# A nanobody against an exosome protein from Nitrososphaerota

Target, an exosome protein from Nitrososphaerota: MTLSTSIHIVAHATEDVPKILQKINDVFSIPKEKILVSSAEGHWGNEISLIKADCGHKESKVLLERIISNLKIGEKKFLLQSISNSFDEKDNFYIRLNKQSMCKGAISLSEHDSIRIRFKAIKEFNQNNKFRDHVMSLFTKK

Starting nanobody, numbered sequentially along the chain: QVQLVESGGGLVQVGGSLRLSCVVSGSSFSLNLMGWYRQAPGKRREMVADITEEDIVTYAGSVKGRFTISRDNAKKTSYLQMNNVKPEDTGVYYCRLESVGIYWGQGTQVTVSS

Predicted starting complex, target first:
Amino acid sequence: MTLSTSIHIVAHATEDVPKILQKINDVFSIPKEKILVSSAEGHWGNEISLIKADCGHKESKVLLERIISNLKIGEKKFLLQSISNSFDEKDNFYIRLNKQSMCKGAISLSEHDSIRIRFKAIKEFNQNNKFRDHVMSLFTKK
Amino acid sequence: QVQLVESGGGLVQVGGSLRLSCVVSGSSFSLNLMGWYRQAPGKRREMVADITEEDIVTYAGSVKGRFTISRDNAKKTSYLQMNNVKPEDTGVYYCRLESVGIYWGQGTQVTVSS
């Protein structure tokens, strides 16, 4: 089973983009050369930065396990109770993390202004159910 | 108990207009990404439009310039304004919310008649 990861972050004009990039490196172990920054215009004409990072298999496996293992017990229970809602129609696994917490070195879920993370199992030969089962097993580890 | 309820579907003549609405209820969490997908008979469900909480919009090439997505955060509602509709726009339109999880509405039928 081969995994890949995409990470999307929106940084508003008042946010410290260099700090966010450093924390992506520190917390997620993603090299800065794999992080792309571009600009976009929000609804009110304000400038925002779009931060994207992509990970290969080795980094993706470590990241998936690290994120789930660092969630609080209540957060794990919340996600597990409705775990099918964390997968899209292609069985990609999505999780949204708190951007401000990441900037302080922590991993927690966010309801807004979040870090959007998608995990995709690249090997498609009847493997989609295996990825879903694998993710669920990580939530039940002690 | 997150529920997404679509409304506004129905019959519309080619070249006409229709406005779809999707109300999110039973949730206290942020509406990070709201979207509209559609599925025609015998085809895969496809993305039509989505809008982030920063109002960054993305459209499928087949609807760009004809459809407009918008949102009203106070009403927890997403809108899809469909203008200059074509027969290929016929299908079931689903509202999608991506937040702490991914949620779907039950769908609303849009039928474009000549």

All structures and shifts in binding described here are computed predictions, not measurements.

## The three CDR loops

How does the starting nanobody respond to Phe29Trp, Ile56Val, Gly101Ser and Tyr103Thr together? Predicted binding is much weaker. In the starting design, the first template, CDR2 residue Ile56 rests against target Ile48 and Leu50. Phe29 in CDR1 only grazes target Glu111, as Gly101 and Tyr103 in CDR3 do target Asn85. The shorter valine might loosen the hydrophobic packing, but the candidate has no reliably modelled complex, and no single change can be blamed.

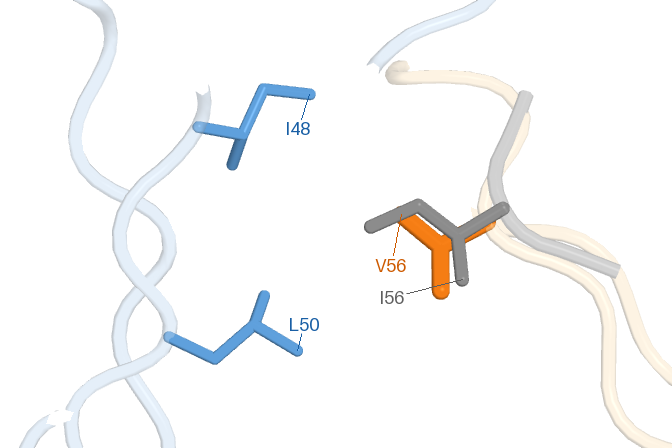
Ile56Val beside target Ile48 and Leu50, with the old side chain gray, the new one orange and target residues blue. Here and below, any dashes link polar atoms that lie close in one sampled model; the description keeps to bonds found in a majority of the models.

What does Ile102Met do in CDR3? It is predicted to be deleterious, so the template stays. Both residues form a backbone-to-backbone hydrogen bond with target Asn85 and lie against target Asp88 and Tyr94. The contacts do not explain the loss, though branched isoleucine may fit more snugly than flexible methionine.

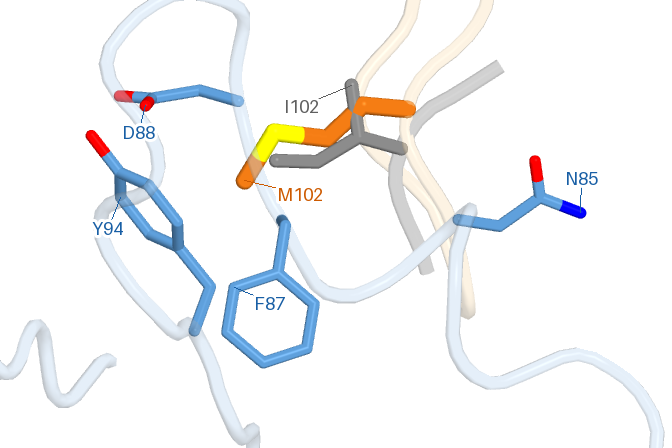
Ile102Met with target Asn85, Asp88 and Tyr94.

What happens with Glu54Leu in CDR2? Predicted affinity decreases, and the change is dropped. Glu54 lies against target Val10 and Ile48, greasy neighbours that might seem to suit leucine. Yet the candidate finds no dependable binding position, leaving the cause unclear.

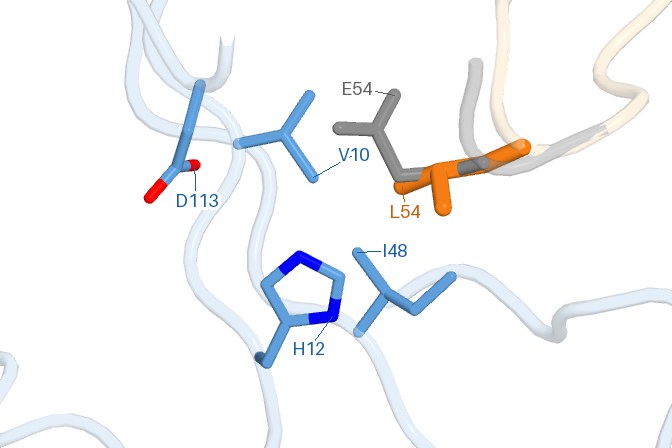
Glu54Leu near target Val10, His12, Ile48 and Asp113.

How does Val100Ile in CDR3 fare? It is predicted to bind better and becomes the template. Valine touches target Phe78 and Glu111, and isoleucine keeps both while also reaching target Ser110. One extra carbon probably fills spare room beside the aromatic ring without giving up the branched shape.

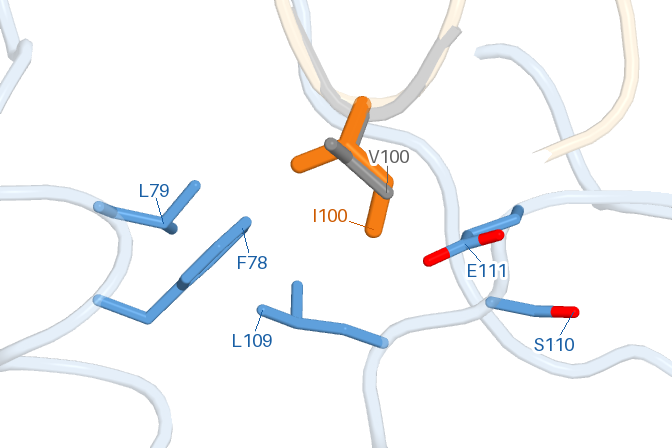
Val100Ile among target Phe78, Leu109, Ser110 and Glu111.

What follows from Ile56Trp in CDR2? The change is predicted to diminish binding and is set aside. Isoleucine contacts target Ile48 and Leu50, whereas tryptophan keeps Leu50 but trades Ile48 for target Ala40. With this template's loop around it, the large ring apparently cannot settle against Ile48.

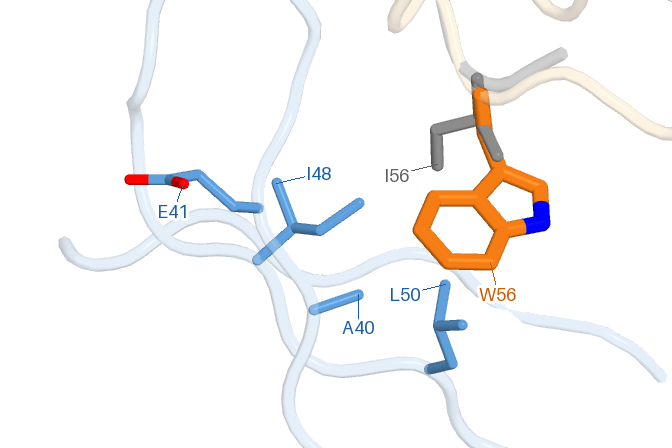
Ile56Trp with target Ala40, Ile48 and Leu50.

What is the combined effect of Ser28Arg, Glu54Leu, Asp55Gln and Gly101His? This candidate is predicted to bind far worse, and the template stands. In the template, Glu54 contacts target Val10, His12 and Ile48, and Asp55 hydrogen-bonds to target His43. Ser28 and Gly101 merely brush the target. No trustworthy complex emerges afterwards. Glu54Leu is a suspect, being predicted to hurt alone, but the other changes may contribute.

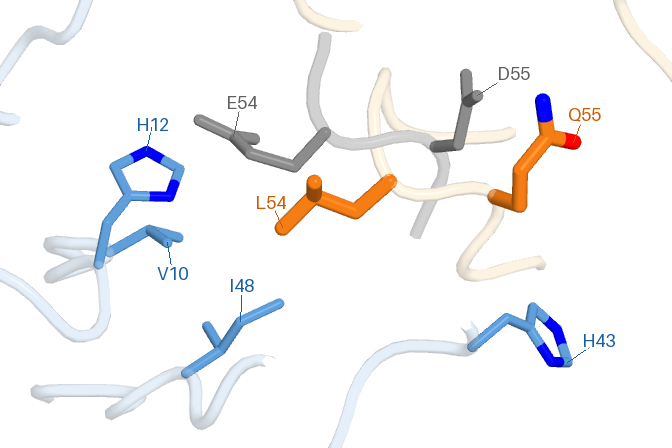
Glu54Leu and Asp55Gln near target Val10, His12, His43 and Ile48.

Where do Asp55Thr, Ile56Tyr, Ser99Tyr and Ile100Leu lead? Predicted affinity decreases sharply, and none is kept. All four replace residues that engage the target: Asp55 at His43, Ile56 at Ile48 and Leu50, Ser99 through a backbone hydrogen bond to target Arg96, and Ile100 at Phe78, Ser110 and Glu111. Two bulky tyrosines could crowd the interface, but without a credible modelled complex that remains a guess.

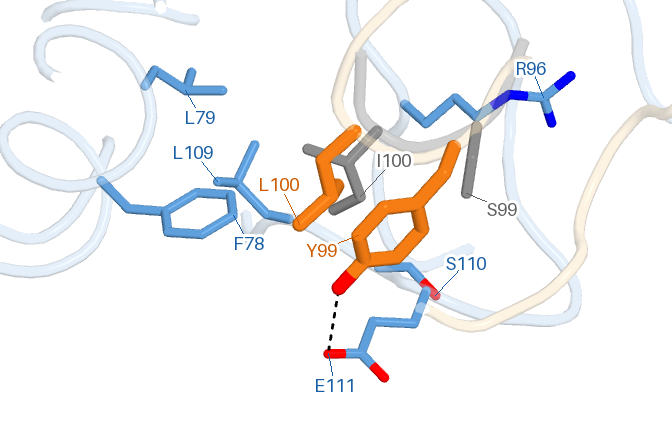
Ile100Leu and Ser99Tyr near target Phe78, Arg96, Ser110 and Glu111.

## The target's strands and the surface around Asn85

What comes of pairing Leu33Ile in CDR1 with Thr52Trp in CDR2? The pair is predicted to boost binding, and both enter the template. Leu33 only skims target Arg96 and Arg116, while isoleucine settles against Arg116. Thr52 has no lasting contact, but tryptophan reaches target His8 and Val10. Its broad ring plausibly covers strand surface that threonine is too short to reach, although the credit cannot be divided between the two changes.

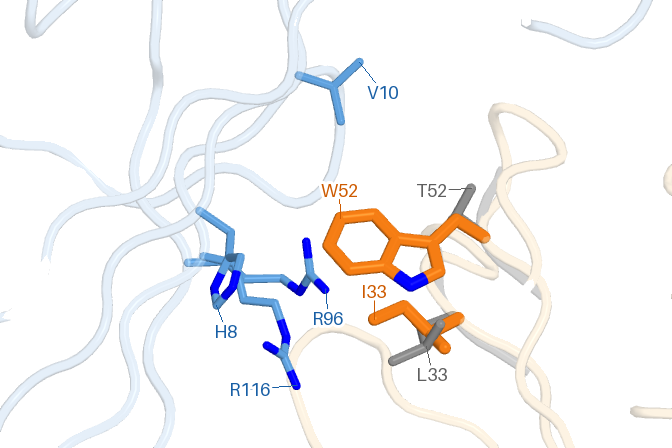
Leu33Ile and Thr52Trp with target His8, Val10, Arg96 and Arg116.

How does Ile102Met behave in this updated template? Predicted binding is weaker, so isoleucine stays. Methionine preserves the backbone bond with target Asn85 and the contact with target Tyr94, but here it loses target Asp88. The two methionine results suggest that side-chain shape matters even when the backbone bond holds.

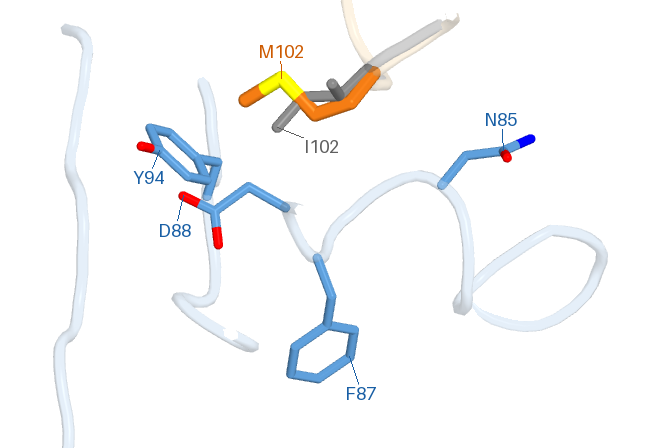
Ile102Met beside target Asn85, Phe87, Asp88 and Tyr94.

What about Phe29Trp, Ile33Leu, Glu54Asp and Ile102Leu at once? The set is predicted to be strongly deleterious and is discarded. In the template, Phe29 lies against target Phe78 and Glu111, Ile33 against Arg116, Glu54 against Val10, and Ile102 against Asp88 and Tyr94. Each change preserves chemical class but alters size or branching, which could spoil several close fits together. The candidate cannot be placed on the target with confidence, so the individual effects are unknown.

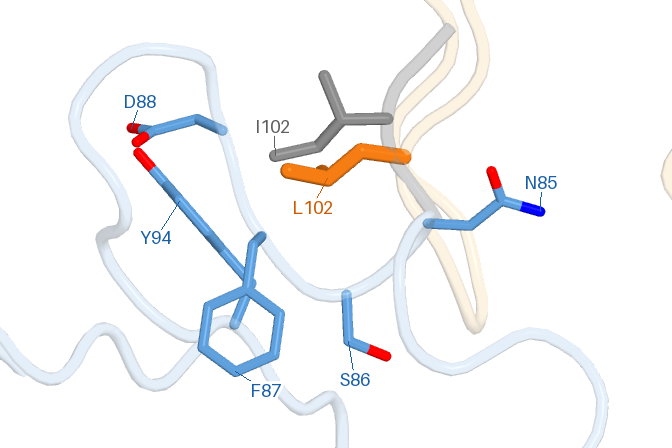
Ile102Leu near target Asn85, Asp88 and Tyr94.

What does Gly101Leu bring to CDR3? Predicted affinity increases, making this the template. Glycine scarcely meets target Asn85, whereas leucine rests on both Asn85 and Phe78, probably covering exposed hydrophobic surface on the target's helix. Elsewhere, binder Ile100 gains target Leu109, binder Tyr37 gains target Glu89, and Ile102 adds a backbone hydrogen bond to Asn85. Binder Tyr103 loses its contact with Asn85.

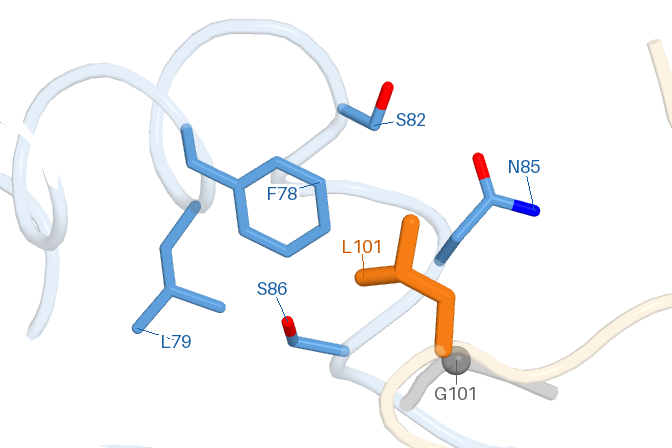
Gly101Leu with target Phe78, Ser82 and Asn85.

## Around target Glu111, His43 and Phe78

With that leucine in place, what does Glu54Leu do? The candidate is predicted to bind worse and is not retained. Position 54 moves from target Val10 to target His12 and Ile48. Binder Ile100 gains contacts with target Ser110 and Glu111, but in CDR1, Ser30 loses its packing and backbone hydrogen bond with Glu111, and Asn32 leaves target Arg96. Glutamate may therefore help seat the neighbouring loop in a way that leucine does not.

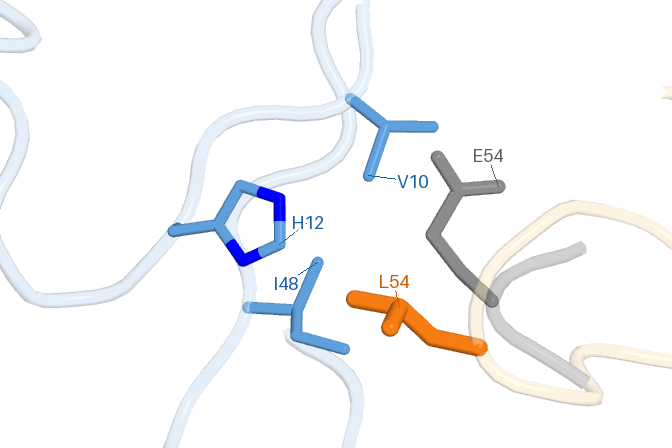
Glu54Leu beside target Val10, His12 and Ile48.

What results from Ser28Ile in CDR1? It is predicted to be neutral, and the template is unchanged. Serine hardly reaches target Glu111, and isoleucine makes no steady contact, so its hydrophobic bulk seems to have nothing to cover. Meanwhile, binder Ile100 picks up target Glu111 and binder Tyr37 lets go of target Glu89.

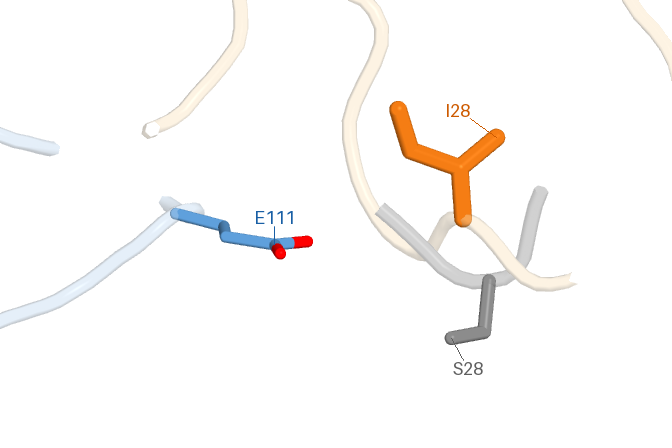
Ser28Ile near target Glu111.

How do Ser28Ile, Asn32Pro, Asp55Gly and Ile56Trp perform as a group? Predicted binding is stronger, and all four are carried forward. Ile28 stays at the fringe. Pro32 keeps the contact with target Arg96 and packs against target Glu111, replacing asparagine's hydrogen bond to that residue's backbone. Gly55 exchanges aspartate's contacts with target His43 for a backbone-to-backbone bond, and Trp56 covers target Val10 as well as Ile48 and Leu50.

Nearby, binder Phe29 gains a backbone hydrogen bond to Glu111, Ile51 meets His43, and Glu53 bonds to target His112. Ser30's packing on Glu111 and Ser99's bond to target Arg96 are lost. Since Ile56Trp alone is predicted to weaken an earlier template, its fit probably depends on its surroundings. Glycine may let CDR2 bend to accommodate the ring, but no candidate isolates that effect.

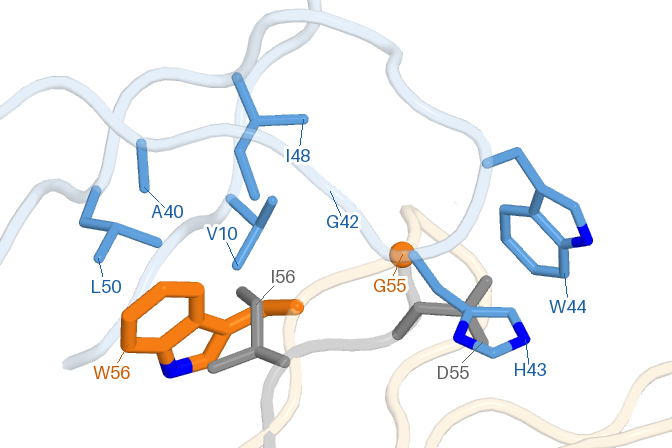
Ile56Trp and Asp55Gly with target Val10, His43, Ile48 and Leu50.

What is the effect of Leu101Asn in CDR3? It is predicted to diminish binding, so leucine remains. Leucine lies against target Phe78, Ser82 and Asn85. Asparagine keeps Asn85 and hydrogen-bonds to Ser82, but gives up Phe78. In CDR1, Phe29 and Ser30 lose their backbone bonds to target Glu111 and Pro32 loses its packing there, though Ser30 forms a different hydrogen bond to it. The new polar contacts apparently do not repay these losses, consistent with a preference for hydrophobic cover over Phe78.

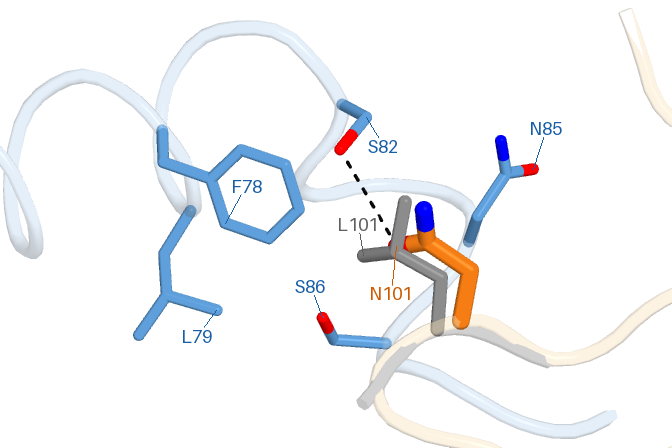
Leu101Asn with target Phe78, Ser82 and Asn85.

## The interface as a whole

The best design carries Ser28Ile, Asn32Pro, Leu33Ile, Thr52Trp, Asp55Gly, Ile56Trp, Val100Ile and Gly101Leu. It is predicted to bind far better than the starting nanobody, with a confidently modelled interface.

Its sequence: QVQLVESGGGLVQVGGSLRLSCVVSGSIFSLPIMGWYRQAPGKRREMVADIWEEGWVTYAGSVKGRFTISRDNAKKTSYLQMNNVKPEDTGVYYCRLESILIYWGQGTQVTVSS

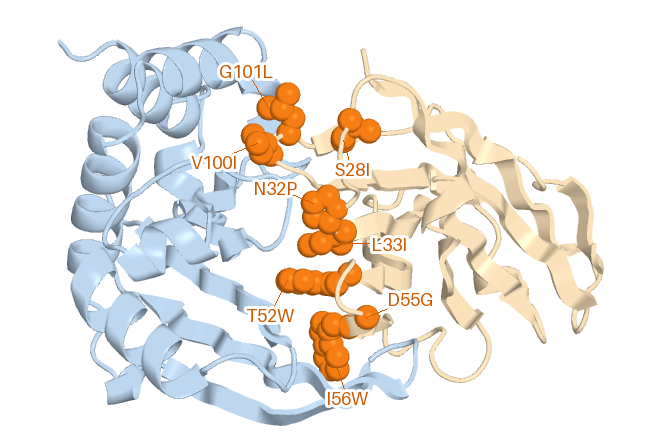
The whole final complex, with the target pale blue, the binder pale orange and side chains that differ from the start as orange spheres.

In CDR3, the predictions favor aliphatic side chains: Ile100 and Leu101 over target Phe78, and Ile102 against target Asp88 and Tyr94, with its backbone bonded to Asn85. Binder Glu98, never varied, forms salt bridges with target Arg96 and Arg116.

On the target's strands, the favored design spreads Trp52 across His8, Val10 and Arg116, and Trp56 across Val10, Ile48 and Leu50. Glu54 is retained, and Gly55 bonds to the backbone of target His43. In CDR1, compact Pro32 and Ile33 meet the two target arginines, while Phe29 and Ser30 hold target Glu111 through backbone hydrogen bonds. The new residues at 32, 33, 52, 55 and 56 are supported only in combination, and Ile28 shows no predicted benefit alone.

The predictions argue against leucine at 54, methionine at 102, polar asparagine in place of Leu101, and tryptophan at 56 without its accompanying changes. Overall, they favor well-fitted hydrophobic side chains over target Phe78 and the strands, with the hydrogen bonds to target Glu111, His43 and Asn85 left intact.